Scientist: The target is a ClpX-type ZB domain-containing protein from Alphaproteobacteria: MHLAHKVNAHISRRRPHTICDACIAKALDIRHQQANRVTMALETTSDFDRGHGICQDCGKEQKVIRRA

The starting nanobody, numbered sequentially, is: QVQLQESGGGLVQAGGSLRLSCAASGTFFIIFSTGWYRQAPGKEREFVAAIISDGSTNYADSVKGRFTISRDNAKNTVYLQMNSLKPEDTAVYYCAVNERDSGGRLSGVYWGQGTQVTVSS

Predicted structure:
């Protein structure tokens, strides 16, 4: 399964809950930068909402993403 | 500015119940979500529960079936009903809101000051 598909699926499965790049990386056992590249690409679509928020995995305030 | 005030914390025996309240006041905003988060001494803050503007809810696995989040829009208050409390639920509980900007995107976060919950065995 392609990395971008795995990241998309993980975020979408949790709709509409927020998650940060670090927690995505941890959940999928990938590097932070790999998660970041995908979430930055997903942000350009209307299906995803990326912005300042609270991660609903770690509770830290930072850049997060959710499936709209 | 949004101000959040938690209440309802305290000392309770294991197996007991508490109801936390998060009352919002201040300048009117478009709020995407209100959530509860907790932090035990020496541990990282963790997600507990959230309620989204459309009414949908989410819970951390550790609290599913025991905790219930709800909202009273007339009172601008979000509640966390905590049942079957365990010593491992002992923490400072914070409420927080995530707002949306005019484009519908996540934009800002406001935190309450926290309320202590202590569950004795």
């Amino acid at each position: 399964m392609h990395l971008a598909h795995k990241v998309n699926a993980h975020i979408s499965r949790r709709r509409p809950h927020t998650i940060c790049d670090a927690c995505i990386a941890k959940a999928l056992d990938i590097r932070h930068q790999q998660a970041n590249r995908v979430t930055m690409a997903l942000e350009t679509t209307s299906d995803f909402d990326r912005g300042h928020g609270i991660c609903q995995d770690c509770g830290k305030e930072q850049k997060v993403i959710r499936r709209a | 500015q949004v101000q959040l005030q938690e209440s309802g914390g305290g000392l309770v025996q294991a197996g007991g119940s508490l109801r936390l309240s998060c009352a919002a006041s201040g300048t009117f905003f478009i709020i995407f979500s209100t959530g509860w988060y907790r932090q035990a001494p020496g541990k990282e803050r963790e997600f507990v529960a959230a309620i989204i503007s459309d009414g949908s809810t989410n819970y951390a696995d550790s609290v599913k079936g025991r905790f219930t989040i709800s909202r009273d829009n007339a009172k601008n208050t979000v509640y966390l009903q905590m049942n079957s409390l365990k010593p491992e639920d002992t923490a400072v509980y914070y409420c927080a809101v995530n707002e949306r900007d005019s484009g519908g995107r996540l934009s800002g976060v406001y935190w309450g000051q926290g309320t202590q919950v202590t569950v004795s065995s």

Colleague: Every structure and binding outcome here is a computer prediction rather than a measurement.

Scientist: The first step is I52F+L106F. In CDR2, I52 rests against target P16. In CDR3, L106 contacts target D49 and G51, with a backbone hydrogen bond to D49. Does predicted affinity go up or down?

Colleague: Up, so this becomes the template. F52 stays on P16, while F106 gives up that hydrogen bond but spreads over target D49, R50, G51 and V64. A broad ring probably covers these strands better, though either mutation could be responsible.

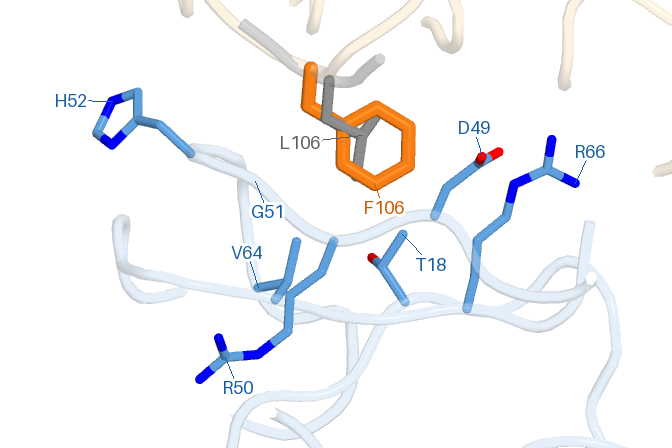
L106F beside target D49, R50, G51 and V64, with the old side chain gray, the new one orange and target residues blue. Throughout, dashed lines are the polar contacts of just the one model drawn; the text counts only contacts that most of the models share.

Scientist: F32 in CDR1 lies against target R66. R100 in CDR3 now pairs with target D49, close to R66's like charge. Does F32W+R100K retain, exceed or fall short of the template's predicted binding?

Colleague: It falls short. W32 reaches target T18 as well as R66, K100 keeps the salt bridge, and binder W111 adds packing against target E61. These contacts don't explain the decline.

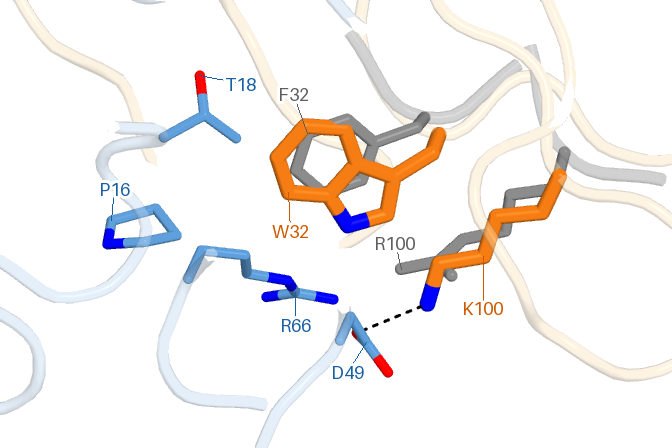
F32W+R100K with target T18, D49 and R66.

Scientist: N58 in CDR2 touches and hydrogen-bonds to target H17. Would N58A+R100K be expected to bind less well than the template?

Colleague: Yes, less well. K100 again pairs with D49, but A58 only grazes H17. The lost hydrogen bond is a plausible cause, although R100K appears in both setbacks and may contribute.

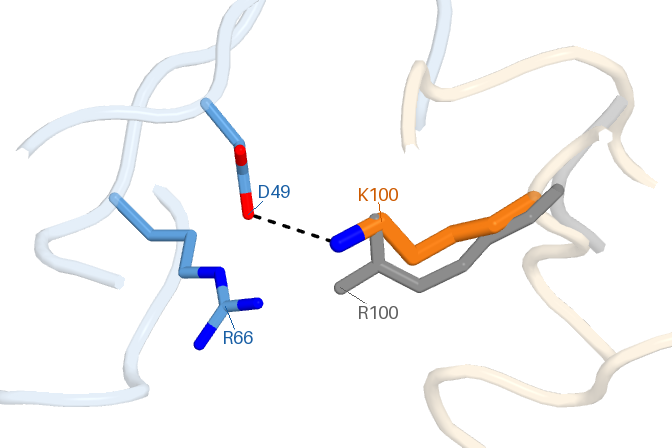
R100K with target D49 and R66.

Scientist: A50 in CDR2 just brushes target Q56, and F106 covers the target's strands. Does A50I+F106Y make a better or a worse binder in the model?

Colleague: A far worse one, with no reliable placement on the target. Isoleucine may crowd a tight spot, or tyrosine's hydroxyl may be buried without a partner; I can't separate the two.

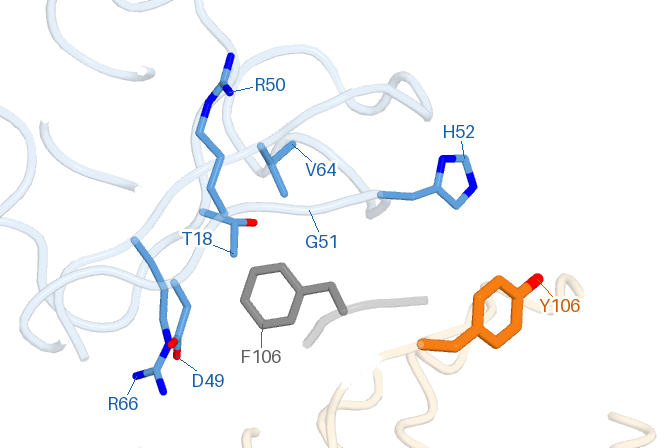
F106Y overlaid on the template's pose, with target D49, R50, G51 and V64.

Scientist: F52S+F106G replaces the rings on target P16 and on the strands. Which way does computed affinity move?

Colleague: Down. S52 still touches P16, but G106 makes no lasting contact. New hydrogen bonds, from binder S33 to target Q56 and binder N98 to the backbone of target I54, apparently can't make up for the lost aromatic surface.

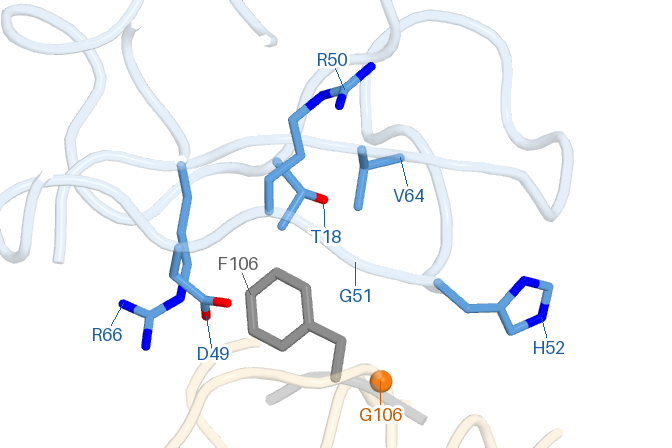
F106G with target D49, R50, G51 and V64.

Scientist: F32E changes the ring lying against target R66. Does it match, exceed or fall short of the template's predicted binding?

Colleague: It falls short, even though E32 forms a salt bridge with R66. Perhaps the pairing doesn't repay the cost of pulling water away from the charges.

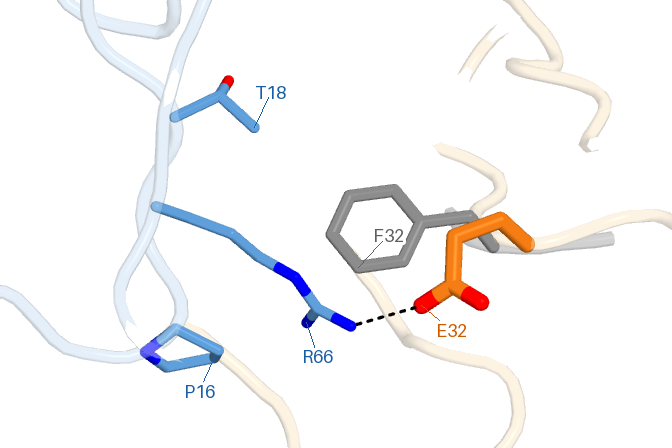
F32E with target P16, T18 and R66.

Scientist: F32T+F52Y alters the residues on target R66 and P16. Would you expect weaker binding?

Colleague: Yes, the prediction is much weaker, and the binding position becomes uncertain. Threonine removes a ring and tyrosine adds a polar tip, but this pair can't show which matters.

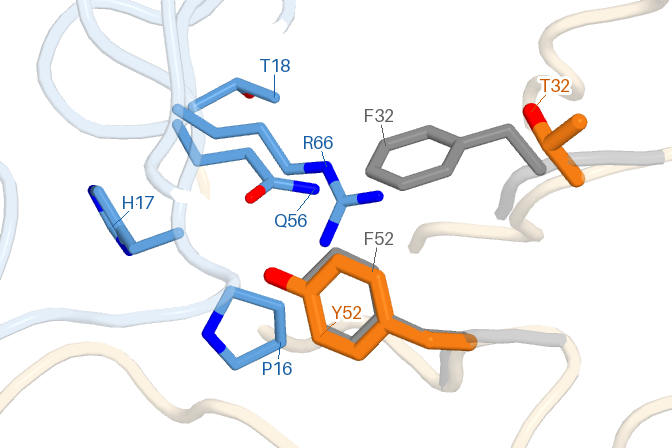
F32T+F52Y overlaid on the template's pose, with target P16, T18 and R66.

Scientist: What about F52L alone, at the contact with target P16? Is that a better or a worse predicted binder?

Colleague: Much worse, without a dependable pose. Leucine is hydrophobic too, so shape seems to count: a flat ring can stack against proline in a way a branched chain cannot.

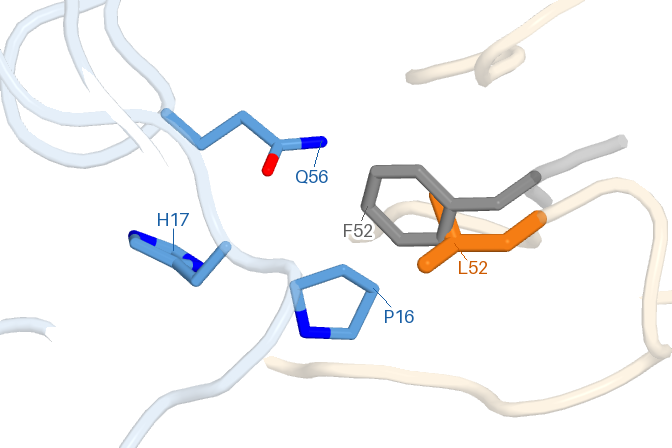
F52L with target P16, H17 and Q56.

Scientist: R100V replaces the arginine that pairs with target D49 near R66. Does that push predicted affinity up or down?

Colleague: Down. V100 has no steady partner, and binder N58 loses its hydrogen bond to target H17. In this template, the salt bridge seems to outweigh any repulsion from R66.

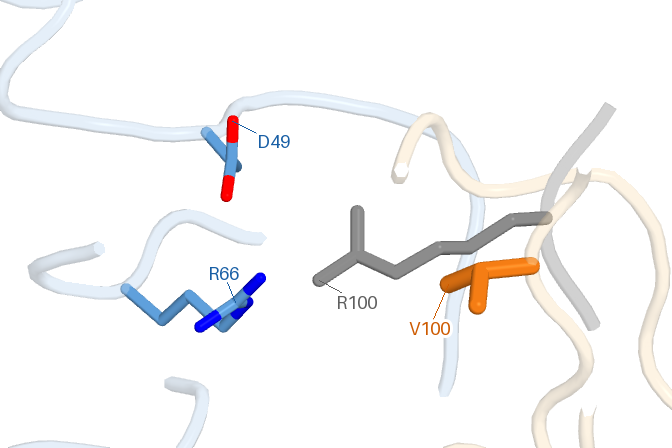
R100V with target D49 and R66.

Scientist: N58 bonds to target H17, and N98 in CDR3 bonds to the backbone of target H52. Does N58H+N98A retain, exceed or fall short of the template's modelled binding?

Colleague: It falls far short, and no convincing complex emerges. Both asparagines may help position their loops, but the blame can't be divided.

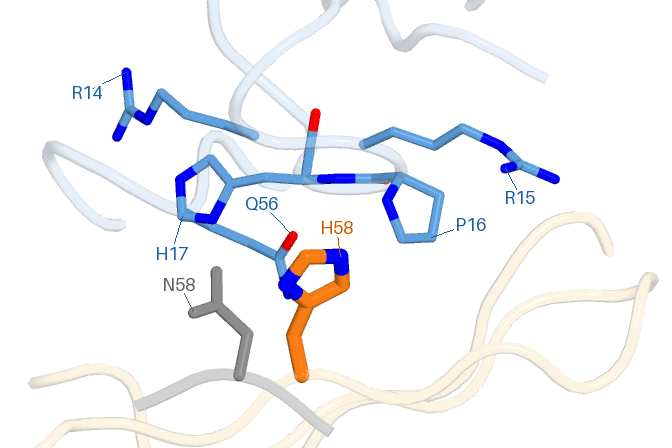
N58H with target P16, H17 and Q56.

Scientist: Would N58Y alone, replacing that partner of target H17, be predicted to bind less well?

Colleague: Yes, far less well, again with no trustworthy pose. Tyrosine probably can't reproduce the compact amide's hydrogen bonding beside this target loop.

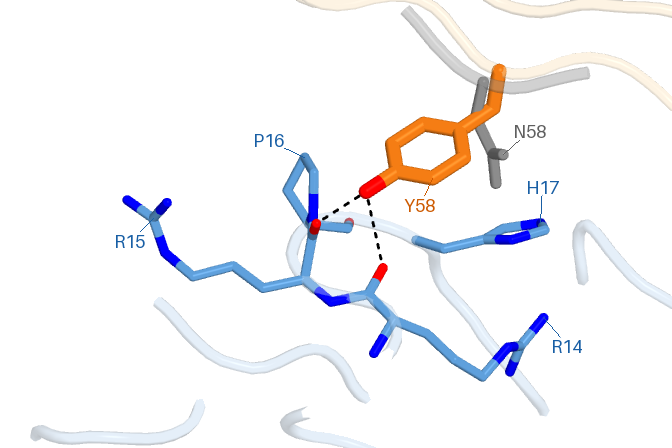
N58Y with target R15, P16 and H17.

Scientist: T57 in CDR2 has no regular contact with the target. Does T57Y give a better or a worse binder in the model?

Colleague: A far better one, and it becomes the template. Y57 itself only skims target P16, but binder D54 gains a salt bridge with target R66, binder S56 meets P16, and binder F32 reaches target D49. I infer that tyrosine helps indirectly, by changing how CDR2 sits.

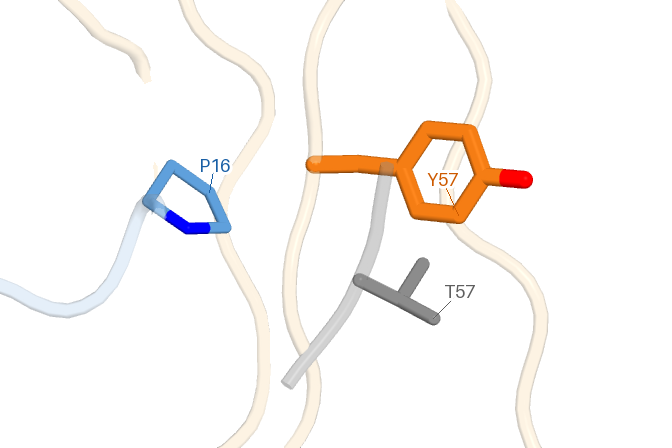
T57Y with target P16.

Scientist: F52 now touches target P16, T18 and R66. Does F52Y raise or lower predicted affinity?

Colleague: It lowers it sharply. Y52 keeps P16 and hydrogen-bonds to target Q56, but leaves T18 and R66. Binder R100 regains its pairing with D49, yet the D54 salt bridge and F32's contact with D49 disappear. The hydroxyl seems to draw the ring into a position that undoes the CDR2 fit.

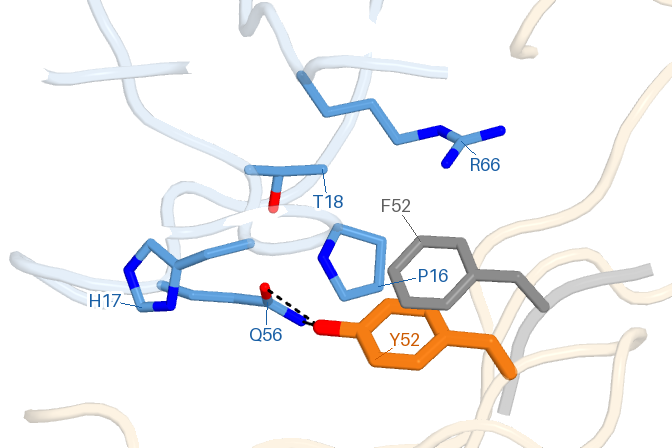
F52Y with target P16, T18, Q56 and R66.

Scientist: F32 lies against target D49 and R66, and R105 in CDR3 pairs with E43 on a target helix. How does predicted binding for F32A+R105K compare with the template's?

Colleague: It exceeds it, so both mutations carry forward. A32 makes no stable contact, and K105 keeps the E43 salt bridge. Binder F106 loses its packing against target H52 but gains a backbone-to-backbone hydrogen bond with target R50. Smaller side chains may let CDR3 settle against the strand, though neither mutation is tested alone.

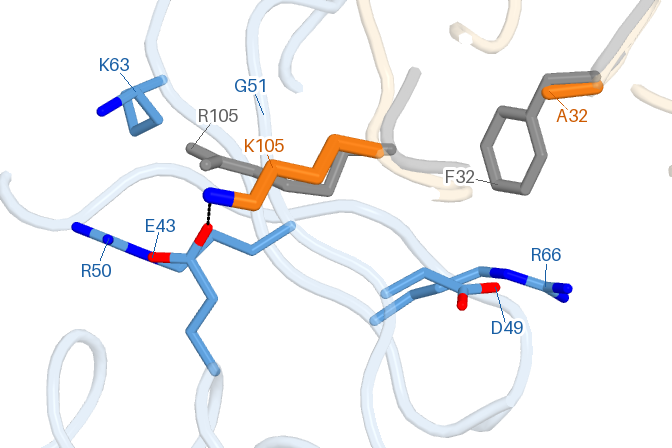
F32A+R105K with target E43, D49, R50 and R66.

Scientist: N58 now touches target P16 and bonds to Q56. F106 spans target T18, D49, R50, G51, V64 and R66, with backbone bonds to R50 and H52. Would N58Y+F106R be expected to bind less well?

Colleague: Yes, much less well, with no credible pose. Arginine would put a positive charge near the target's R50 and R66, but N58Y was damaging alone and could suffice.

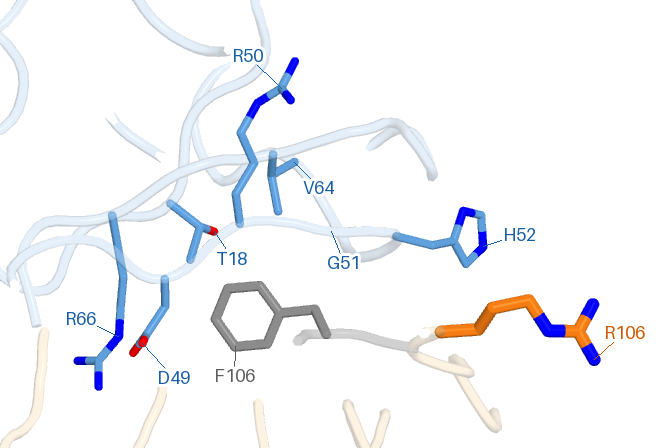
F106R overlaid on the template's pose, with target D49, R50, V64 and R66.

Scientist: R100 pairs with target D49 near R66, and G108 in CDR3 hardly reaches target H52. Is R100S+G108L a better or a worse predicted binder?

Colleague: Neither; it is comparable, and the template stays. S100 loses the contact, L108 still only grazes H52, and binder F106 regains packing against H52. Either the salt bridge matters less here, or that packing and relief from R66's charge offset its loss.

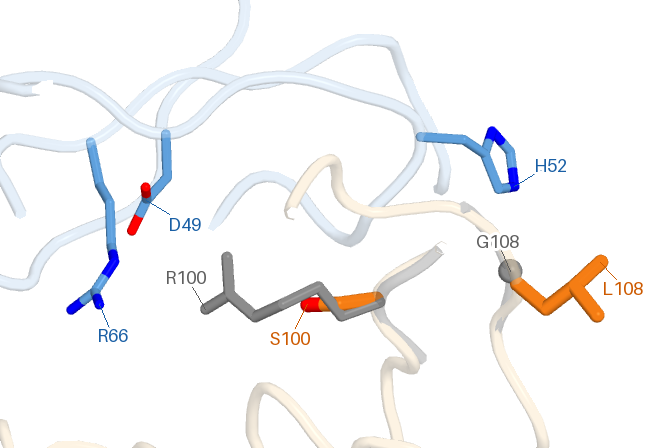
R100S+G108L with target D49, H52 and R66.

Scientist: Binder D54 pairs with target R15 and R66, while N58 meets target P16 and Q56. Does D54Q+N58Y move computed affinity up or down?

Colleague: Far down. Neutral Q54 loses both salt bridges, Y58 lies against P16 and H17 without the Q56 bond, and binder S56 lets go of P16 and R66. The missing charge probably hurts, but N58Y clouds that inference.

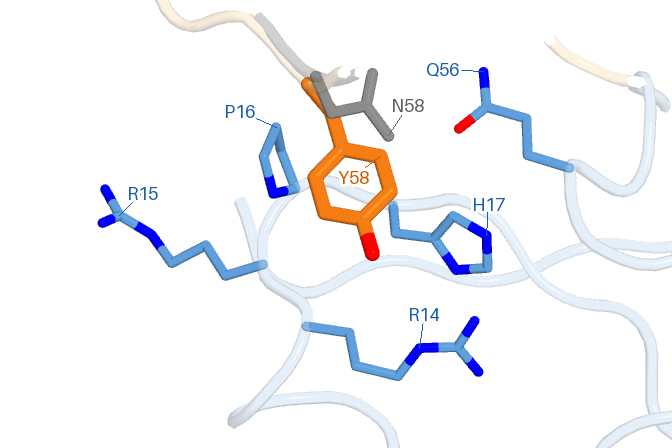
N58Y with target R15, P16, H17 and Q56.

Scientist: N98 bonds to the backbone of target H52, and R100 pairs with target D49. Does N98T+R100L retain, exceed or fall short of the template's predicted binding?

Colleague: It falls far short. T98 merely brushes target G53 and I54, and L100 scarcely reaches D49 and R66. Since serine at 100 was tolerated alongside G108L, I suspect the lost N98 bond, though leucine between charged residues could also hurt.

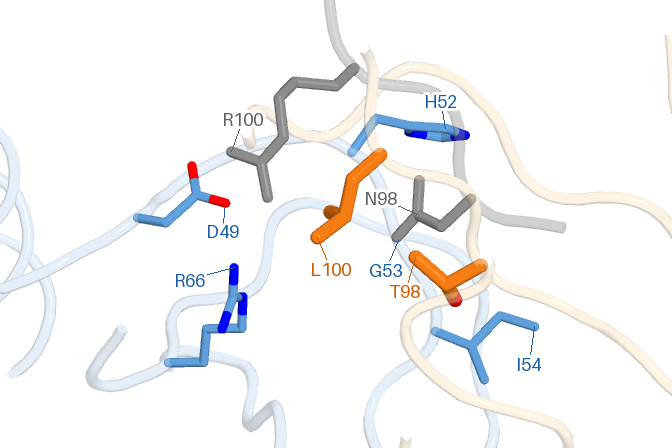
N98T+R100L with target D49, H52, I54 and R66.

Scientist: Which design comes out best overall?

Colleague: The one carrying F32A+I52F+T57Y+R105K+L106F. It has a confidently modelled interface and is predicted to bind far better than the start: QVQLQESGGGLVQAGGSLRLSCAASGTFFIIASTGWYRQAPGKEREFVAAIFSDGSYNYADSVKGRFTISRDNAKNTVYLQMNSLKPEDTAVYYCAVNERDSGGKFSGVYWGQGTQVTVSS

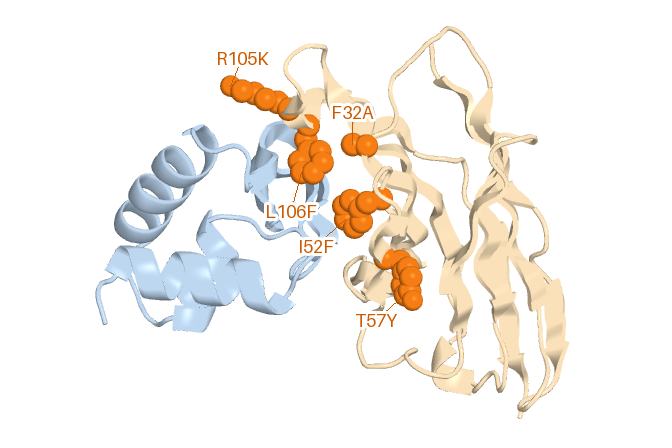
The final complex, with the target pale blue, the binder pale orange and side chains that differ from the start as orange spheres.

Scientist: So what does this target want from a binder?

Colleague: The predictions favor phenylalanine at binder position 52, against target P16, T18 and R66, and at 106, across the strands around target G51 and V64. Tyrosine at 57 appears to support CDR2, where D54 offers a negative charge to target R15 and R66, and S56 bonds to R66.

They also favor compact hydrogen-bonding side chains: binder N58 for target Q56, and probably N98 for the backbone of target H52. A positive residue at 105 meets target E43, while R100's pairing with D49 seems more negotiable. Binder Y37, V109 and W111 surround target I54, and F47 rests on Q56, though none of these is varied.

The clearest things to avoid are leucine or tyrosine at 52 and tyrosine at 58. Position 32 can be small in the final design, and glutamate there disappoints on the earlier template, so a new salt bridge alone doesn't ensure better predicted binding.